Designing a minibinder for the protease Prp

The target is the ribosomal processing cysteine protease Prp from an Oscillospiraceae bacterium.

Target sequence: MIKVTIFYQKKNSVSGFKIEGHSGYSEKGSDIVCSAVTTVAMTVVNGLTDVVGIRTKAKVCDGFLECIFPKKLSAEQEYGAKVLTDSMYLTLKNIEQQYKDYIVIIERRCSK

Starting minibinder: SRIRRFFRDFLRAIRSFEYSPKEQRAIENFERRLTRAMESTSSDRVAIRILLRGVAEFLRILQQ

Predicted complex (target, then binder):
């Protein structure tokens, strides 16, 4: 199962996300769900850095992706980040609804 | 642009999977539509949205 964790610093302000594991979907020796989720995540990481101009801390290795946003963003960066992370969330929710046994989305909020 | 590289990597990945004859036809049509959409824009912001929607559509096709 793929675990997607989305971290929130404010009400609906994403501060980072993490993707872990393998879906176990394909008995054909390939992980089609994992490939799709990886493409979504990497596209969003690229959009944050190269289109919005946010210096993220990103870590990518086998079965693991983590992207942590800087603590402070400008108003323009916050807007661009929200567009990308809302798009990511909607896309990943659609995937989760189609592949319920292979992916779970976890939202974690800082209480303070 | 790096978004175009991720698009090409995605196409390579979906081409590596085995499909039924019906799925193969649907995937080939999908690839053409996605490629046409990605080529229709020079905006990375628009290209990102096209690719994100495309990934969801690809998985939806395989559920049918």
């Amino acid at each position: 199962m793929i675990k997607v964790t989305i971290f929130y610093q404010k009400k609906n302000s994403v501060s980072g996300f993490k993707i872990e594991g393998h879906s176990g979907y394909s008995e054909k020796g390939s992980d089609i769900v994992c490939s799709a989720v990886t493409t979504v995540a990497m596209t969003v990481v690229n959009g944050l850095t190269d289109v919005v101009g946010i210096r993220t801390k990103a870590k990518v290795c086998d079965g693991f992706l983590e992207c942590i946003f800087p603590k402070k963003l400008s108003a323009e960066q916050e807007y661009g980040a929200k567009v990308l992370t809302d798009s990511m969330y909607l896309t990943l929710k659609n995937i989760e609804q189609q592949y319920k046994d292979y992916i779970v989305i976890i939202e974690r909020r800082c209480s303070k | 642009s790096r978004i175009r590289r991720f698009f090409r990597d995605f196409l390579r990945a979906i081409r590596s999977f085995e499909y039924s004859p019906k799925e193969q036809r649907a995937i080939e049509n999908f690839e053409r539509r996605l490629t046409r959409a990605m080529e229709s824009t020079s905006s990375d912001r628009v290209a990102i949205r096209i690719l994100l929607r495309g990934v969801a559509e690809f998985l939806r096709i395989l559920q049918q």

Every structure and outcome here comes from a computer prediction, with nothing measured in the lab.

Q: In round 1, is the R2Y+L52W variant predicted to bind more strongly than the reference (the best design so far, here the starting one)?

A: No, it is predicted to be weaker. Binder R2, in the opening loop, hydrogen-bonds to target N46 and forms a salt bridge with D50, while binder L52, on helix 3, sits against target V40, T43, V44 and S87. The variant cannot be placed reliably. Lost charge or tryptophan's bulk could be responsible.

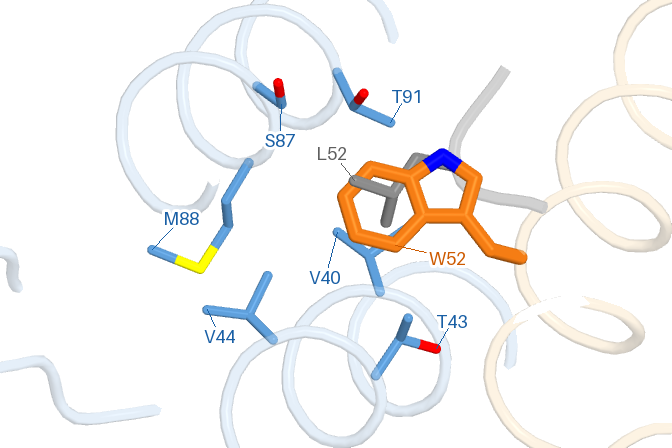
L52W near target V40, T43, V44, S87, M88 and T91, with the old side chain gray, the new one orange and target residues blue. These views use one predicted model apiece and draw its polar contacts as dashes; the discussion ignores those that don't recur across predictions.

Q: Round 2, true or false: the F10M variant is predicted to bind less tightly than the reference.

A: True, modelled binding weakens. Binder F10, on helix 1, rests on target T39, and with methionine the binding position becomes uncertain. A flexible chain may be a poor substitute for a flat, rigid ring.

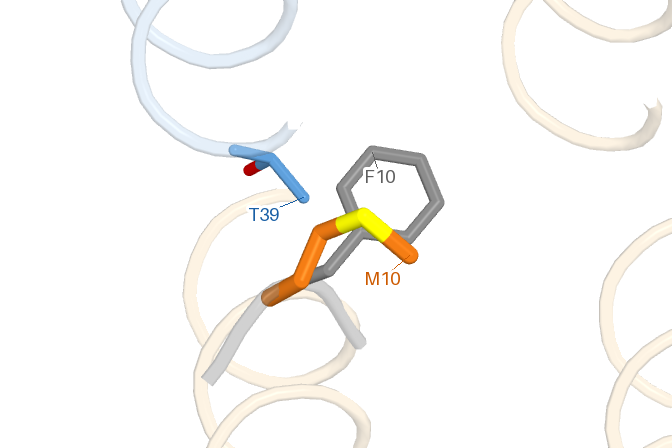
F10M beside target T39, with the variant overlaid on the earlier pose.

Q: Round 3, true or false: L51Q raises the predicted affinity.

A: False; predicted affinity goes down. Binder L51 lies on helix 3 against target T39 and T43, and the variant finds no dependable pose. Threonine offers a methyl group as well as a hydroxyl, so this patch may suit leucine better than a polar amide.

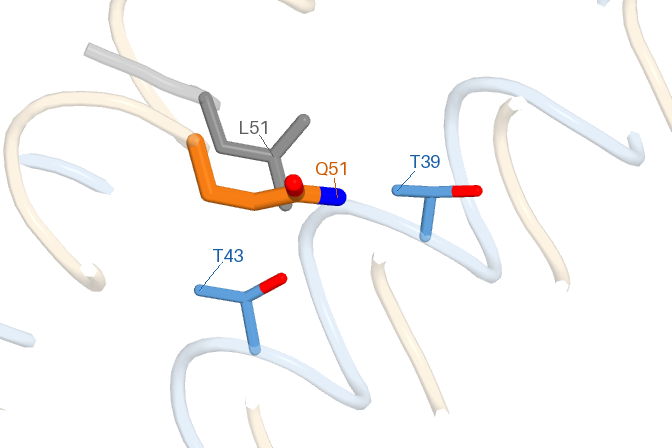
L51Q beside target T39 and T43.

Q: With F17P+L51M in round 4, does the modelled hold on the target change?

A: Yes, the binder loses hold in the model. Its loop residue F17 leans on target I32, and its L51 covers target T39 and T43. No trustworthy complex emerges. Proline removes a ring and constrains the loop, while methionine gives up leucine's branched shape, and either could matter.

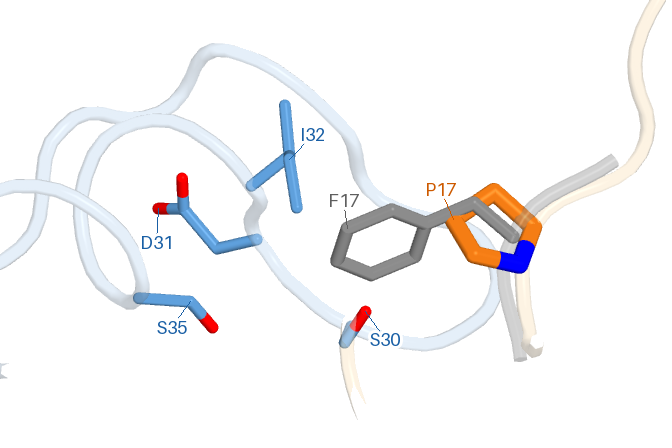
F17P near target S30, D31, I32 and S35.

Q: Is the target expected to be bound less tightly after L52M+F58H in round 5?

A: Yes, less tightly by prediction. Both positions are on binder helix 3, with L52 against the patch around target V40 and F58 on target I32. The new arrangement is uncertain. Histidine may be too polar for an isoleucine partner, though its effect cannot be separated from methionine's.

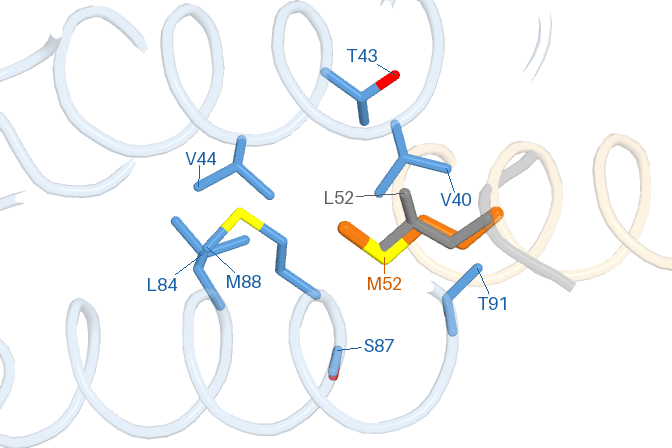
L52M near target V40, T43, V44, L84, S87, M88 and T91.

Q: Is the E18T variant of round 6 a stronger predicted binder than the reference?

A: No, it is computed to be equivalent. Binder loop residue E18 hydrogen-bonds to target K28 through its backbone, and threonine does the same, which probably explains why the side chain matters little. The reference keeps E18.

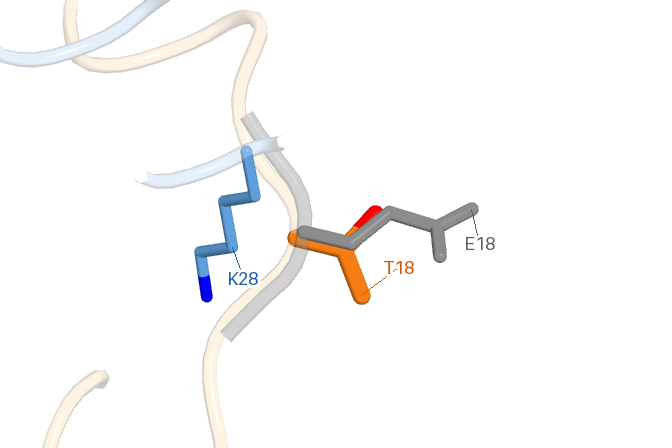
E18T beside target K28.

Q: Round 7, true or false: the Q63P variant is predicted to bind less tightly than the reference.

A: True, its predicted grip is looser. Near the end of helix 3, binder Q63 hydrogen-bonds to the backbone of target Q98 and lies against Q98 and Y99. Proline leaves the pose in doubt. It lacks a backbone NH and may distort the helix end.

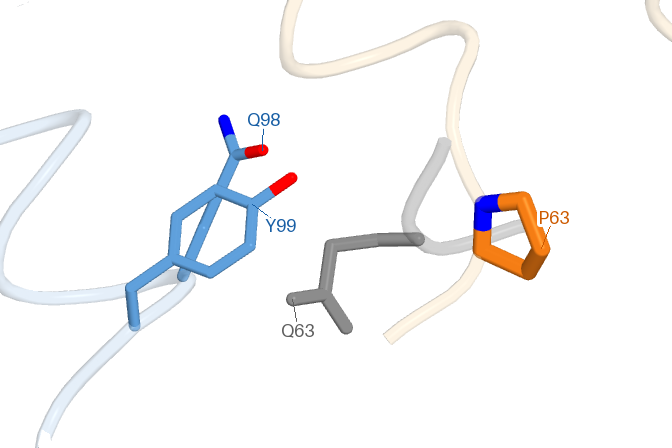
Q63P beside target Q98 and Y99.

Q: Round 8, true or false: Q63E boosts the computed affinity.

A: False; computed affinity stays about level. Glutamate only grazes target Q98, giving up the hydrogen bond and the Y99 contact, and binder I48 loses target L84. Those contacts seem dispensable, so proline's trouble more likely lay in the backbone. The swap is not kept.

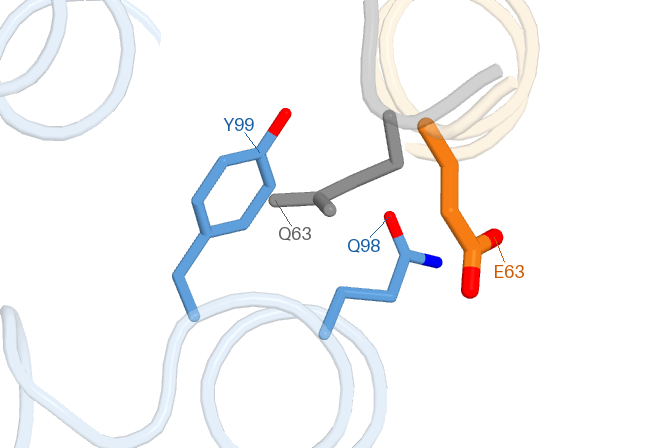
Q63E beside target Q98 and Y99.

Q: With F10Y in round 9, does the binder hold on any differently in the model?

A: Not really; the prediction is much as before. Binder position 10 trades target T39 for contact and a hydrogen bond with S87. Meanwhile, binder I3 leaves target T43, and binder E18 loses its bond to target K28. Tyrosine's success in matching phenylalanine, where methionine fell short, suggests the ring matters. The reference stays.

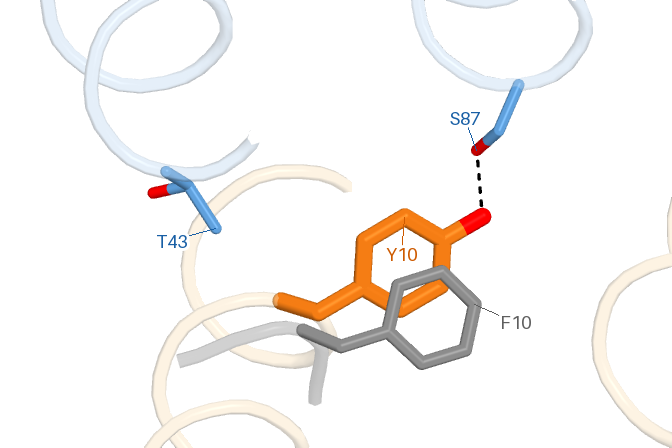
F10Y near target T43 and S87, with the old binder overlaid on the new pose.

Q: Is the target predicted to be bound less tightly after I48V+L62D in round 10?

A: Yes, modelled binding is weaker. On helix 3, binder I48 meets target T43, V51 and L84, and binder L62 meets target I32. The variant has no reliable placement. Valine shortens one greasy contact and aspartate brings charge to another, so both are plausible causes.

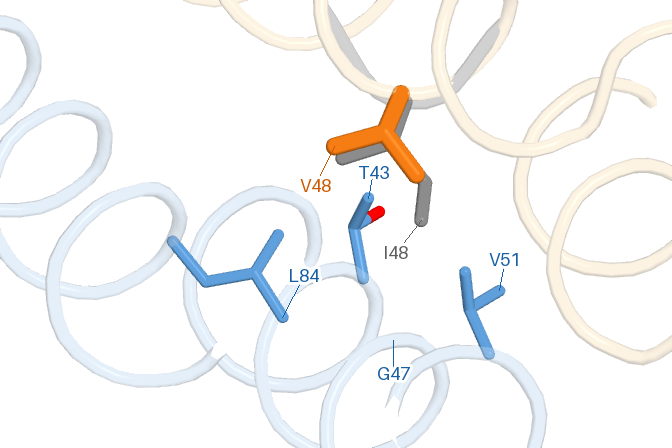
I48V near target T43, G47, V51 and L84, with the variant overlaid on the earlier pose.

Q: Is round 11's L51Y+V55M variant predicted to be a stronger binder than the reference?

A: No, it is expected to be weaker. Binder L51 covers target T39 and T43, and one helical turn along, binder V55 nestles against target A36, T39 and V40. The model cannot settle on a pose. Enlarging both may hold helix 3 away from the target helix.

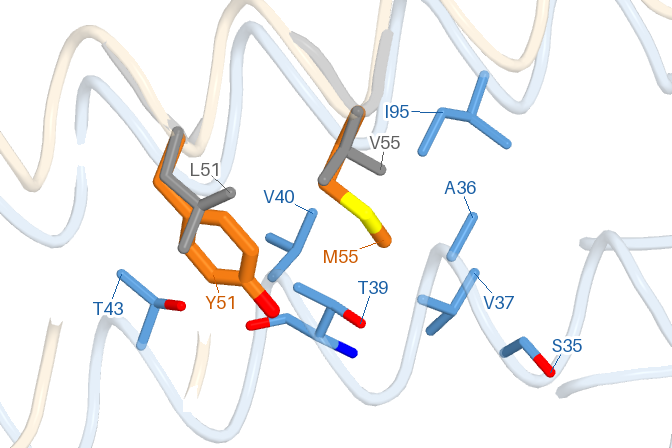
L51Y+V55M near target S35, A36, V37, T39, V40, T43 and I95, with the variant overlaid on the earlier pose.

Q: Round 12, true or false: the L52Y variant is computed to bind less tightly than the reference.

A: True, computed binding drops. Leucine fits against target V40, T43, V44 and S87, whereas tyrosine yields no convincing complex. This lone swap suggests a site shaped for leucine, consistent with the paired tryptophan and methionine results.

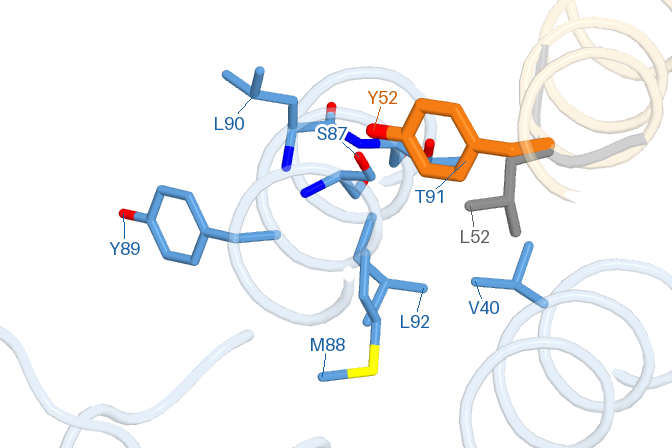
L52Y near target V40, S87, M88, Y89, L90, T91 and L92, with the variant overlaid on the earlier pose.

Q: Round 13, true or false: V55Y increases the predicted affinity.

A: False; predicted affinity falls. Binder V55 lies against target A36, T39 and V40, and with tyrosine the pose is unresolved. The helices probably approach too closely here for a large side chain, which also fits the earlier methionine variant.

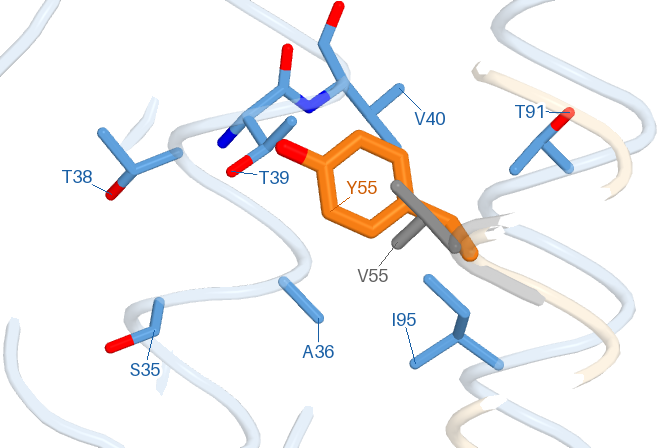
V55Y near target S35, A36, T38, T39, V40, T91 and I95, with the variant overlaid on the earlier pose.

Q: With F6V in round 14, does the modelled hold on the target change?

A: Yes, the binder is predicted to hold on far better. On helix 1, binder F6 lay against target M42 and N46, while valine meets T39 and M42. Binder I3 now reaches target N46, although binder R2 loses its hydrogen bond there and binder L52 loses target V44. The smaller residue may let helix 1 seat more comfortably. This variant becomes the reference.

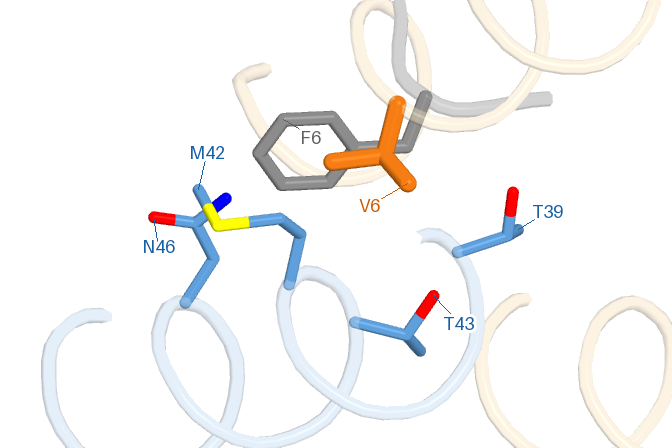
F6V near target T39, M42, T43 and N46.

Q: Is the target expected to be bound less tightly after F17H in round 15?

A: Yes, far less tightly in the prediction. In the new reference, binder F17 spreads across target D31, I32 and S35, but histidine keeps only I32. The smaller, more polar ring apparently cannot cover the same surface.

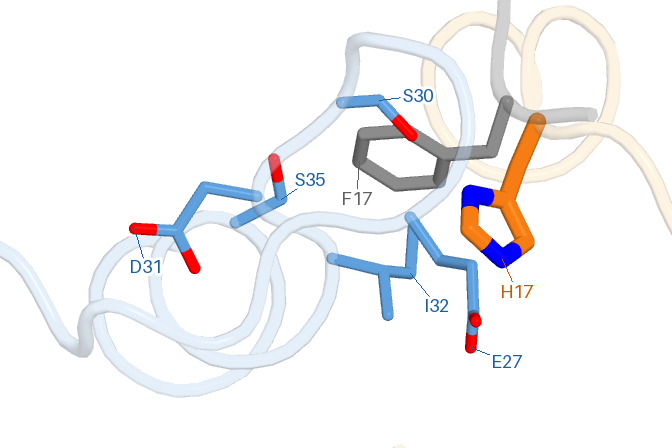
F17H near target E27, S30, D31, I32 and S35.

Q: Is round 16's R2K+F10Y variant a stronger predicted binder than the reference?

A: No, the two are modelled as roughly equal. Lysine keeps arginine's contact with target N46 and its salt bridge to D50, but drops a hydrogen bond to T49. Tyrosine rests on target T39 as phenylalanine did. Binder Y19 gains contact with target K28, while binder F58 loses target I32. Preserving the charge and the ring seems sufficient, but neither swap is kept.

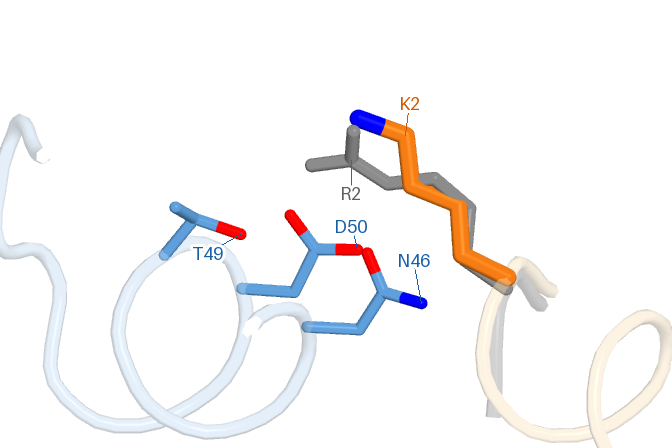
R2K beside target N46, T49 and D50.

Q: Round 17, true or false: the F17I+L59Q variant is predicted to bind less tightly than the reference.

A: True, predicted binding is much weaker. Isoleucine makes no lasting contact where binder F17 covered target D31, I32 and S35. On helix 3, binder L59 met target A36, I95 and Y99, while glutamine retains only I95. The binder shifts, and its Q63 leaves target Y99. Both swaps shed packing, so neither can be singled out.

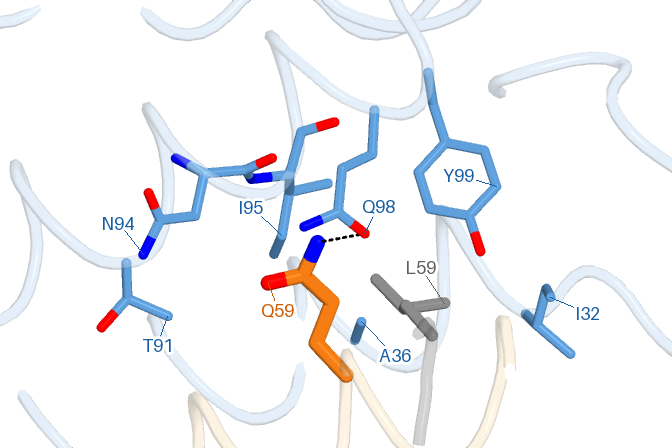
L59Q near target I32, A36, T91, N94, I95, Q98 and Y99.

Q: Round 18, true or false: F17H+Y19F boosts the computed affinity.

A: False; computed affinity goes down. Histidine again keeps only target I32. Binder loop residue Y19 just brushed target K28, and phenylalanine has no steady partner. Binder L62 also loses target I32. The contacts do not explain why the drop is milder than with F17H alone.

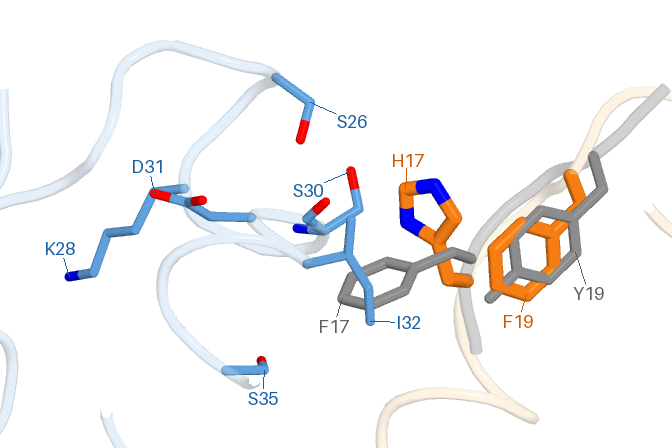
F17H+Y19F near target S26, K28, S30, D31, I32 and S35.

Q: With V6N+R45L in round 19, does the binder hold on any differently in the model?

A: Yes, its predicted hold improves. Where valine met target T39 and M42, asparagine lies against T43 and hydrogen-bonds to N46. On helix 3, binder R45 only skimmed target V51, and leucine skims V51 and L84. Binder S1 now touches target D50, and binder R2 adds a hydrogen bond to target N46 and a backbone one to D50, while binder I3 leaves target T43. The richer polar network may explain the gain, but the swaps share the credit. Both are kept.

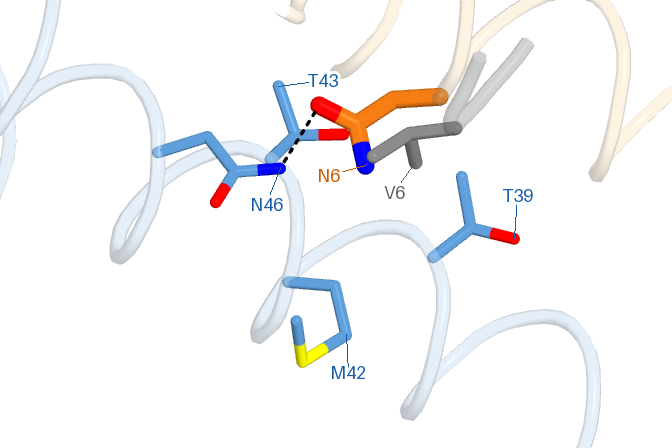
V6N near target T39, M42, T43 and N46.

That last variant is the best overall. It differs from the start by F6N+R45L, has a confidently modelled interface and is predicted to bind far better.

Final sequence: SRIRRNFRDFLRAIRSFEYSPKEQRAIENFERRLTRAMESTSSDLVAIRILLRGVAEFLRILQQ

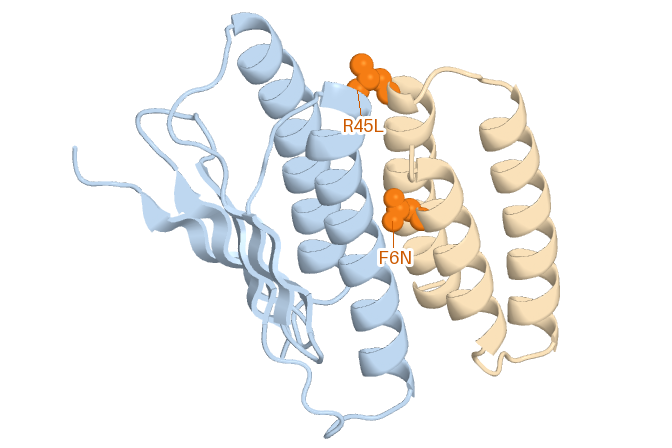
The final complex, with the target pale blue, the binder pale orange and side chains that differ from the start as orange spheres.

So what does Prp want from a binder? The predictions favor a closely fitted hydrophobic face on helix 3, with I48, L51, L52, V55 and L59 along the target helix running through A36, T39, V40 and T43, and F58 and L62 on target I32. Single swaps argue against a polar residue at binder position 51 and bulky rings at 52 and 55. The evidence for the rest of this face comes from paired swaps.

Elsewhere on the binder, the predictions favor phenylalanine at 17 to cover target D31, I32 and S35, and an aromatic ring at 10 near target T39. Position 6 does better with something smaller than phenylalanine, either valine or, alongside L45, an asparagine that bonds to target N46. Arginine or lysine at 2 supplies a positive partner for target D50. Threonine at 18 and glutamate at 63 are tolerated, while proline at 63, methionine at 10 and histidine at 17 are predicted to weaken binding.